# Fitting a nanobody to an EF-hand protein

The target is an EF-hand domain-containing protein from flowering plants (Mesangiospermae), and the sequence here may be just one domain of it. The site of interest spans a pair of helices and neighbouring loops, with a mix of aromatic, aliphatic and charged side chains.

Target sequence: MIKVQSVFSTLERGRGFLSLEEVYEALIKLGFSLDSPAFYTVCESFDKSKKGMIQLDEFISLCIFVQSARNLFNSFDTSKQGRVTLDFNQFVYCTANCRI

The binder is a nanobody, a single antibody domain whose framework carries the loops CDR1, CDR2 and CDR3.

Starting sequence: QVQLVESGGGLVQAGGSLRLSCAASGFTSGIFLMRWYRQAPGKEREWVAAIYSSGSDSYYADSVKGRFTISRDNAKNTVYLQMNSLKPEDTAVYYCNVIGFPDGGRPESYWGQGTQVTVSA

Co-folded model of the target and the binder:
Amino acid sequence: MIKVQSVFSTLERGRGFLSLEEVYEALIKLGFSLDSPAFYTVCESFDKSKKGMIQLDEFISLCIFVQSARNLFNSFDTSKQGRVTLDFNQFVYCTANCRI
Amino acid sequence: QVQLVESGGGLVQAGGSLRLSCAASGFTSGIFLMRWYRQAPGKEREWVAAIYSSGSDSYYADSVKGRFTISRDNAKNTVYLQMNSLKPEDTAVYYCNVIGFPDGGRPESYWGQGTQVTVSA
Repeated sequence: MIKVQSVFSTLERGRGFLSLEEVYEALIKLGFSLDSPAFYTVCESFDKSKKGMIQLDEFISLCIFVQSARNLFNSFDTSKQGRVTLDFNQFVYCTANCRI
Repeated sequence: QVQLVESGGGLVQAGGSLRLSCAASGFTSGIFLMRWYRQAPGKEREWVAAIYSSGSDSYYADSVKGRFTISRDNAKNTVYLQMNSLKPEDTAVYYCNVIGFPDGGRPESYWGQGTQVTVSA
């Protein structure tokens, strides 16, 4: 929480929001590297105004989601292969736990 | 090379219509957010409309809601702005803005050169 707010404050420079480019940079600073489809899907889901301007509360929610998704993925990737195989029920379990 | 080419501007009488186009090229991973902005002389650039790559939802500034329609053709990487019931207050340079992943793997924001729209009384 404090690290997330600190990264936001460093980048937003008094505007009250981050651009999508700045959200990407913020995620890198927080230890997340999402590919293009993942990044844009996450941003669209949390951008309430749909203007491409992510406010602090939206950014916090976005970071909580990405952290939760990583924790859940890691719980299935016990051998650290960087990929998991899920059956349909396991997929429903994962999406229900990361509901946005 | 990323390029944005706006077209479709011009002079039109109040109550008329224009359709603006912005063709985007140079994005390998697609274009995720396309927006229109406008800037009248002596004023700050203002947001007009936006559309995400999902294409299902479009968003508008209150001053144009009901009169303007944003749309996109993903196969052509082109965004459109249909402007109906034009008013002299709509006179401005209209700018296309896109956010996407060009070569190099980071999202970047790009602006077109602008296209003039002039609405005479």

All structures and binding outcomes here are computed, and none has been measured in an experiment. Residues are numbered sequentially along each chain, with no antibody numbering scheme. Each design makes one replacement in the parent sequence, meaning the best design so far. At the outset, the nanobody cannot be placed on the target with confidence.

## CDR3 and the base of CDR2

Problem: Would replacing binder Arg106 with Leu, in CDR3, give a design preferred over the parent sequence?

Solution: No, the parent is predicted to bind better. Leucine removes a positive charge and shortens the side chain, but neither version has a reliable pose, so no particular contact can be blamed.

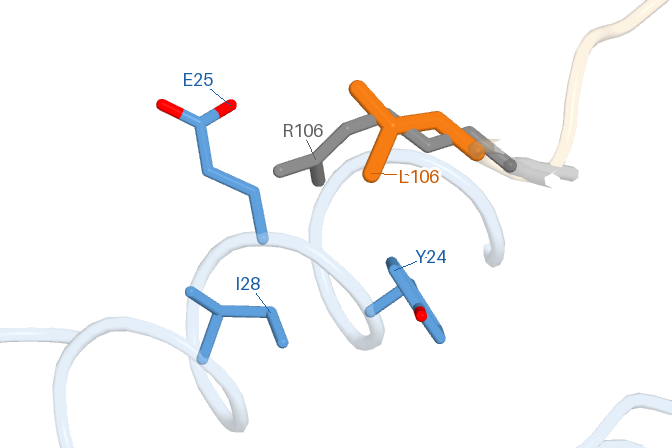
Arg106 to Leu, with the old side chain in gray, the new one in orange, and target Tyr24, Glu25 and Ile28 in blue. The close-ups each come from a single predicted structure, whose polar contacts are dashed; the description keeps to bonds found in a majority of the models.

Problem: True or false: changing Pro107 to Met in CDR3 makes the nanobody a weaker binder.

Solution: True, predicted binding weakens, and Pro107 stays. Flexible methionine may cost the loop the restraint of proline's ring, though there is no trustworthy pose to check this against.

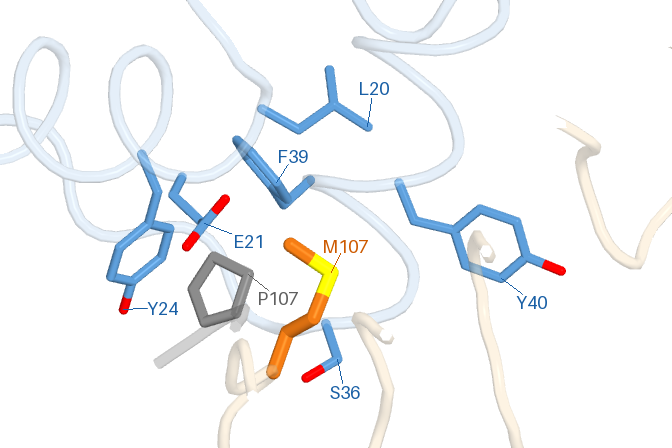
Pro107 to Met, shown with target residues including Glu21, Tyr24 and Phe39.

Problem: After Glu108 to Arg in CDR3, does the nanobody bind more or less avidly?

Solution: Apparently neither; modelled binding looks unchanged, so Glu108 remains. The placement is uncertain with either charge at this position.

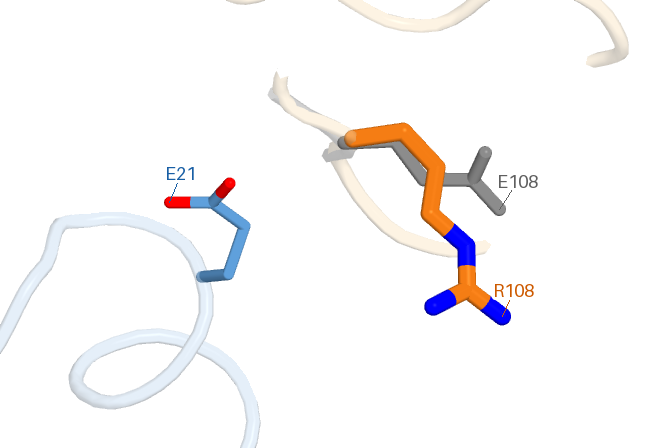
Glu108 to Arg, shown with target Glu21.

Problem: Would the Ala50 to Asp design, altered at the base of CDR2, engage the target better than its parent?

Solution: No, the computed result favors the parent. A carboxylate may be harder to accommodate than alanine's small methyl group, but with neither design settling on the target, that is a guess.

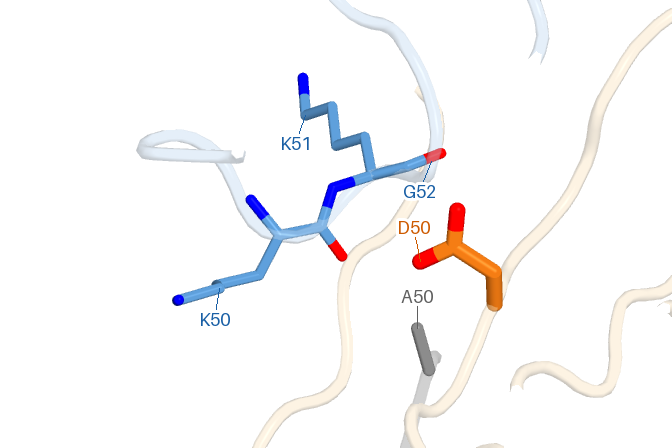
Ala50 to Asp, shown with target Lys50, Lys51 and Gly52.

Problem: True or false: Gly105 to Pro in CDR3 weakens binding.

Solution: False, the nanobody is predicted to bind more strongly, and Pro105 enters the parent sequence. A confident pose appears, with the proline resting against target Asp35. Glycine allows many backbone shapes and proline few, so the replacement may hold CDR3 in a shape that suits the site.

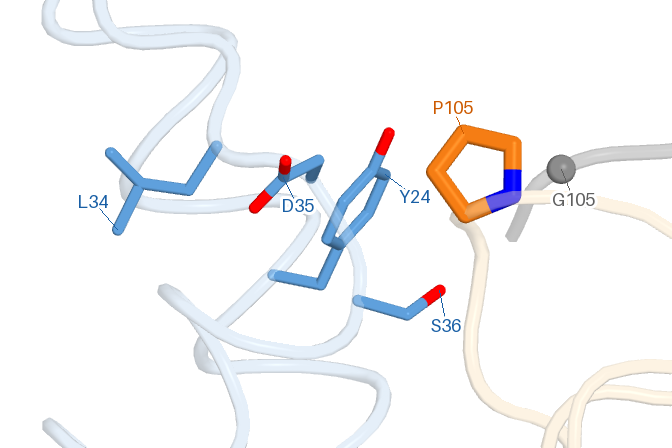
Gly105 to Pro, shown with target Tyr24, Leu34, Asp35 and Ser36.

## CDR2 and CDR1 along the target's Tyr40 helix

Problem: After Ser54 to Gly in CDR2, is the target bound more or less avidly?

Solution: More avidly, the prediction suggests, and Gly54 is carried forward. The backbone hydrogen bond to target Tyr40 survives, while the serine's bond to target Glu44 disappears, as does one from binder Ser53 to Tyr40. These losses do not explain a gain. Perhaps glycine lets the loop turn with less strain.

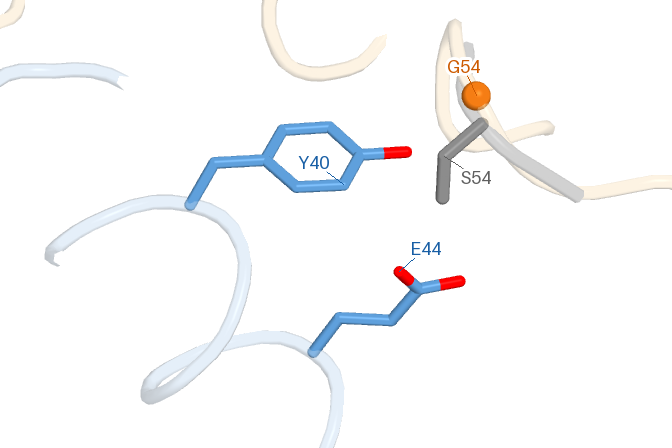
Ser54 to Gly, shown with target Tyr40 and Glu44.

Problem: Would Gly55 to Tyr, next along CDR2, be preferred over the parent sequence?

Solution: No, the parent is expected to bind far better. The backbone of binder Gly55 hydrogen-bonds to target Tyr40, whereas the tyrosine design has no dependable placement. A large ring probably crowds this turn or distorts it.

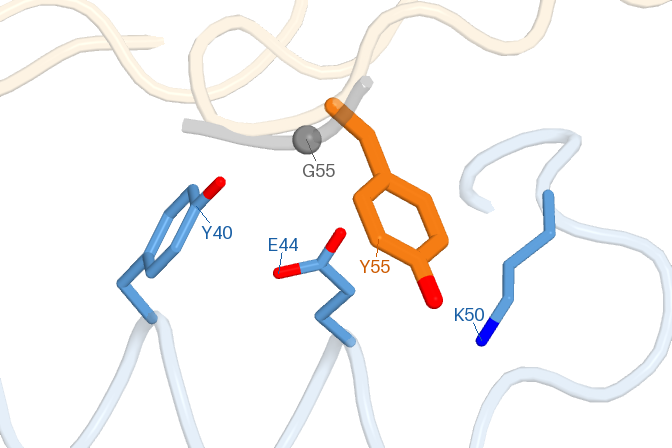
Gly55 to Tyr, shown with target Tyr40, Glu44 and Lys50.

Problem: True or false: Phe32 to Ile in CDR1 makes a weaker binder.

Solution: False, computed binding strengthens, and Ile32 joins the parent sequence. Phenylalanine lies against target Leu20, Phe39, Tyr40 and Cys43, while isoleucine keeps only Phe39 and Tyr40. Elsewhere, binder Tyr52 gains contact with target Leu20, and binder Pro107 with target Glu21. Hydrogen bonds from binder Gly104 to target Ser36 and from binder Ser109 to target Glu21 are lost. The smaller hydrophobic side chain may let the surrounding loops seat better.

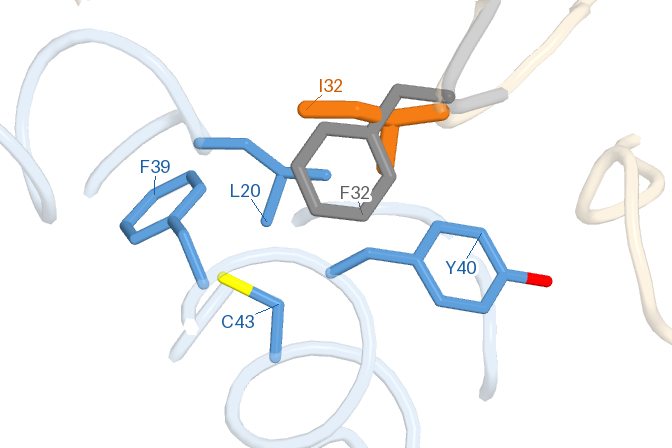
Phe32 to Ile, shown with target Leu20, Phe39, Tyr40 and Cys43.

Problem: After Ile32 to Arg at the same CDR1 position, does the nanobody bind more or less avidly?

Solution: Far less avidly, by the prediction, so Ile32 stays. Isoleucine sits against target Phe39 and Tyr40, and with arginine the pose becomes uncertain. The likely cost is pushing a long, charged side chain into a largely hydrophobic patch.

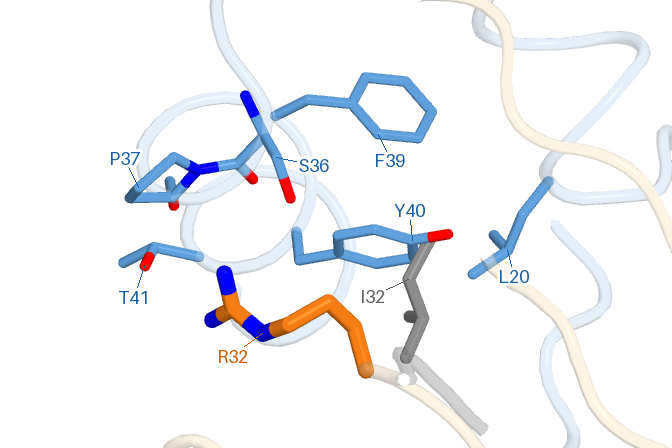
Ile32 to Arg, shown with target residues including Leu20, Phe39 and Tyr40.

Problem: Would Ser29 to Gly in CDR1 be the better choice for engaging the target?

Solution: No, the parent has the better modelled binding and is kept. Either residue only grazes target Ser36, but contacts shift elsewhere. Binder Tyr52 trades target Tyr40 for Cys43, and binder Phe101 trades target Phe39 for Tyr24. Target Tyr40 gains contact with binder Ser53 but loses its hydrogen bond to the Gly54 backbone. A looser CDR1 may change how the whole nanobody sits.

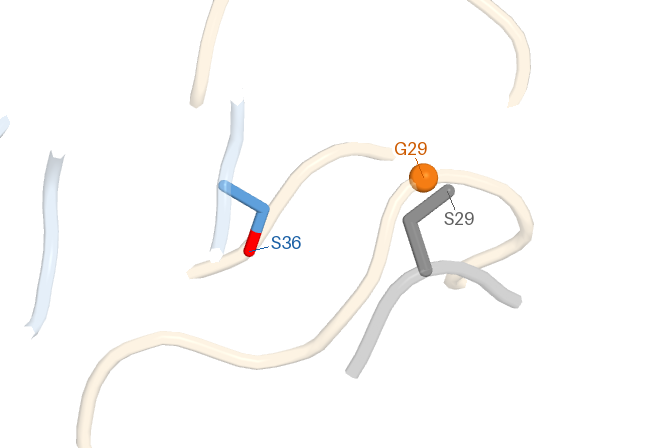
Ser29 to Gly, shown with target Ser36.

## CDR3 beside target Tyr24

Problem: True or false: returning binder Pro105 to Gly weakens binding in the current parent.

Solution: True, it is predicted to weaken, and proline is retained. Pro105 now only brushes target Tyr24, Leu34, Asp35 and Ser36, and glycine brushes Tyr24 alone. Binder Tyr52 leaves target Tyr40 and Lys50 for Cys43, and binder Gly54 loses its backbone bond to Tyr40. New contacts from binder Ser53 to target Tyr40 and binder Phe101 to target Tyr24 do not compensate. Such distant effects suggest that proline acts mainly through loop shape.

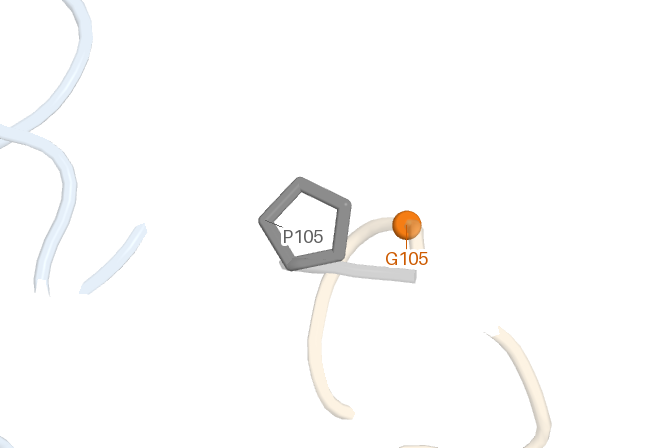
Pro105 to Gly, with the old binder laid onto the new pose and no target residue close enough to draw.

Problem: After binder Arg106 to Val, is binding more or less avid?

Solution: Neither, it seems; predicted binding is about the same, and the parent keeps Arg106. Valine preserves the contact with target Tyr24 but gives up the salt bridge to target Glu25. That bridge may be worth little, as is common where water competes for the charges. The earlier leucine replacement had a different parent with no settled pose, so the two are hard to compare.

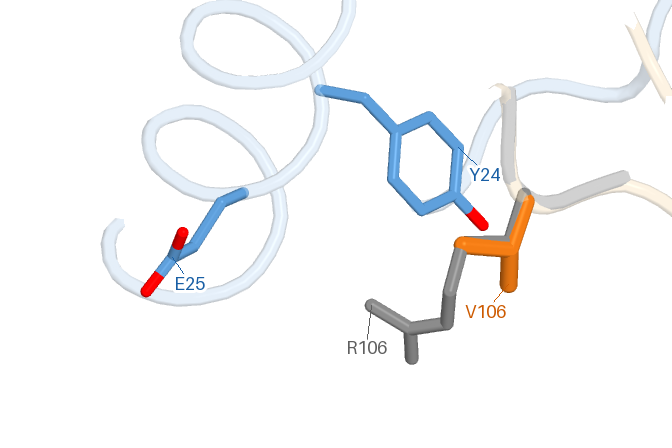
Arg106 to Val, shown with target Tyr24 and Glu25.

## CDR2 around target Glu44 and Asp47

Problem: Would the binder's Tyr52 to Asn design be preferred over its parent?

Solution: No, the parent is computed to bind far better. Tyr52 nestles among target Leu20, Tyr40, Glu44, Asp47 and Lys50, and hydrogen-bonds to Asp47. With asparagine, no reliable pose remains. Its amide can form hydrogen bonds, but probably lacks the reach and broad surface of the ring.

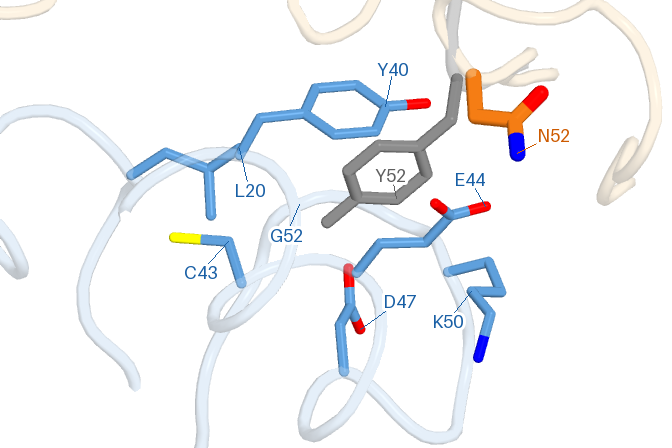
Tyr52 to Asn, with the variant laid onto the earlier design's pose near target Leu20, Tyr40, Glu44, Asp47 and Lys50.

Problem: True or false: binder Tyr52 to Lys gives weaker binding.

Solution: True, it is far weaker in the prediction, so Tyr52 stays. Lysine could in principle pair with target Glu44 or Asp47, both touched by the tyrosine, yet the nanobody can no longer be placed confidently. Length and opposite charge seem poor substitutes for a flat ring tipped with a hydroxyl.

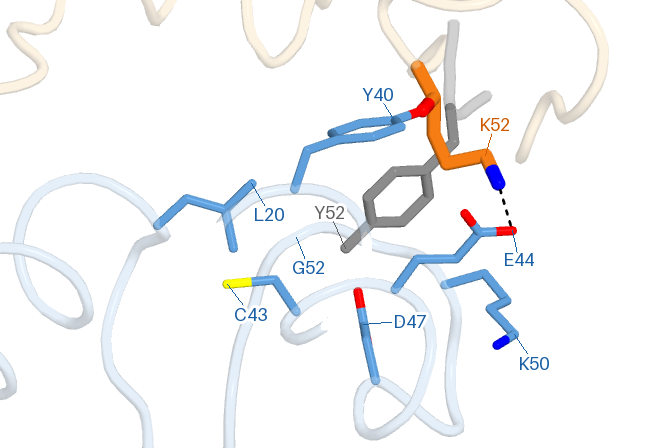
Tyr52 to Lys, shown with target residues including Tyr40, Glu44, Asp47 and Lys50.

Problem: After Gly55 to Ser in CDR2, does the nanobody bind more or less avidly?

Solution: More avidly, as modelled, and Ser55 becomes part of the parent sequence. Both residues make only glancing contact with target Tyr40 and Glu44, so the contacts leave the gain unexplained. Taken with the tyrosine result, it suggests room for a small side chain but not a bulky one.

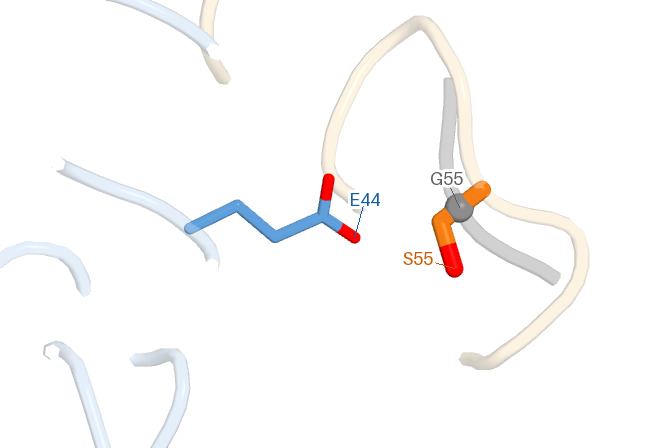
Gly55 to Ser, shown with target Glu44.

## CDR3 and CDR2 near the target's aromatic residues

Problem: With Ser55 in place, would binder Pro105 to Gly be preferred over the parent?

Solution: No, the parent is again expected to bind better and keeps its proline. Light contact with target Tyr24, Leu34 and Ser36 shrinks to Tyr24 alone. Binder Tyr37 loses target Met53, binder Tyr52 swaps target Lys50 for Cys43, and the Gly54 backbone releases target Tyr40. Binder Ser53 gains contact with Tyr40, and Ser55 a hydrogen bond to target Glu44, without making up the difference. Loosening CDR3 again appears to reseat the interface.

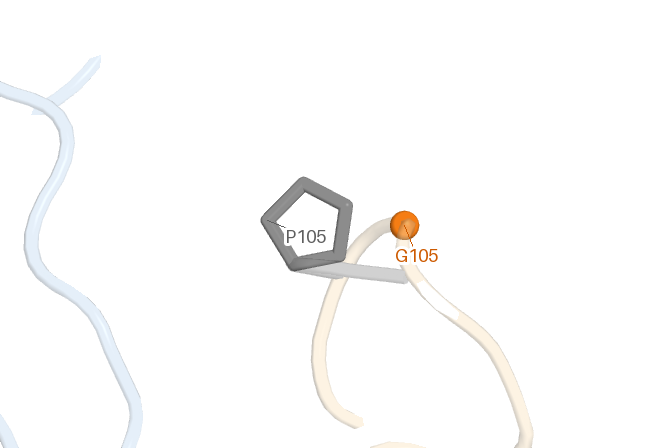
Pro105 to Gly, with the old binder overlaid on the new pose and no target residue near enough to show.

Problem: True or false: Pro107 to Phe in CDR3 makes the nanobody a weaker binder.

Solution: True, predicted binding falls sharply, and Pro107 is kept. Proline fits against target Glu21, Tyr24 and Phe39, while the phenylalanine design has no convincing pose. Methionine also did worse here, which suggests that a compact, rigid ring matters more than added hydrophobic surface.

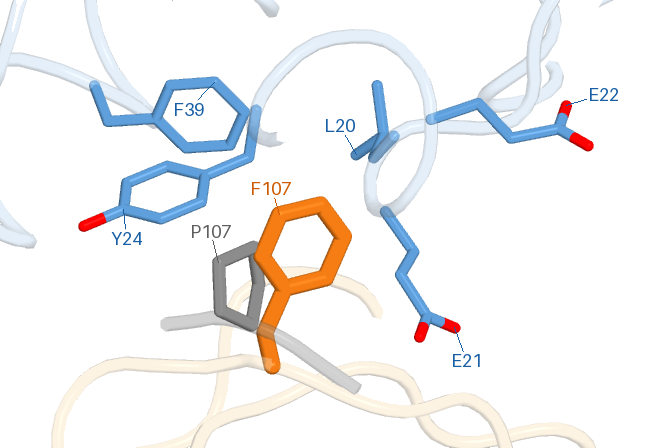
Pro107 to Phe, shown with target residues including Glu21, Tyr24 and Phe39.

Problem: After Ser53 to Phe in CDR2, is the target bound more or less avidly?

Solution: Far less avidly, according to the prediction, so Ser53 remains. Both residues merely skim target Tyr40, and the contacts do not account for the drop. The ring may disturb the turn next to binder Tyr52.

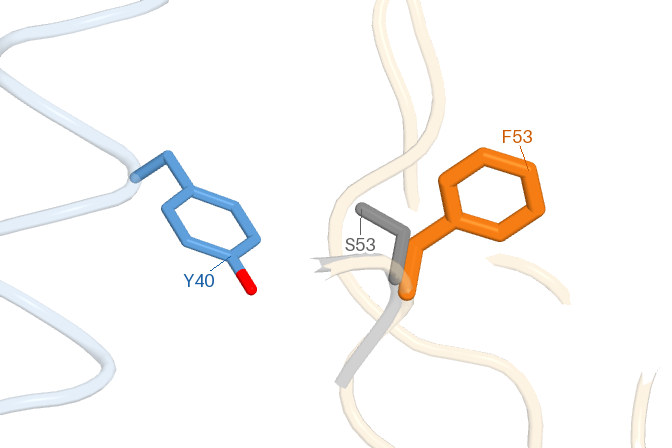
Ser53 to Phe, shown with target Tyr40.

## The whole interface

The best design carries Phe32 to Ile, Ser54 to Gly, Gly55 to Ser and Gly105 to Pro. It has a confidently modelled interface and is predicted to bind far better than the starting nanobody.

Final sequence: QVQLVESGGGLVQAGGSLRLSCAASGFTSGIILMRWYRQAPGKEREWVAAIYSGSSDSYYADSVKGRFTISRDNAKNTVYLQMNSLKPEDTAVYYCNVIGFPDGPRPESYWGQGTQVTVSA

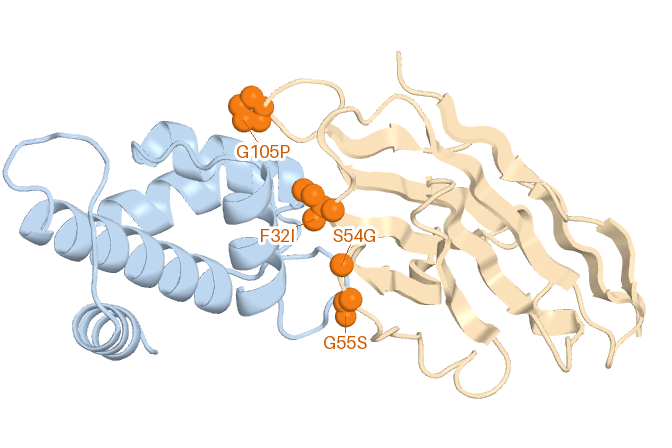
The final complex, with the target in pale blue, the binder in pale orange and the side chains that differ from the start as orange spheres.

The predictions favor a binder that covers target Leu20, Phe39 and Tyr40 with closely fitting side chains. On the binder, that means tyrosine at 52, which also hydrogen-bonds to target Asp47, a medium-sized hydrophobic residue such as isoleucine at 32, and proline at 107. They also favor proline at 105, probably for loop shape, and small residues at 53 to 55, where the Gly54 backbone bonds to target Tyr40. Binder position 106 rests on target Tyr24 as either arginine or valine, and its salt bridge appears dispensable.

Untested positions complete the modelled interface. Binder Leu33 and Ile99 meet target Leu20, and binder Phe101 meets target Ser36 and Phe39. Binder Tyr59, Trp47 and Tyr37 lie against target Lys50, Lys51 and Met53 respectively, while binder Arg35 hydrogen-bonds to the Lys51 backbone.

The predictions argue against giving the binder bulky rings at 53, 55 or 107, arginine at 32, aspartate at 50, or glycine at 29 or 105, and against trading the ring of Tyr52 for a short polar or flexible charged side chain.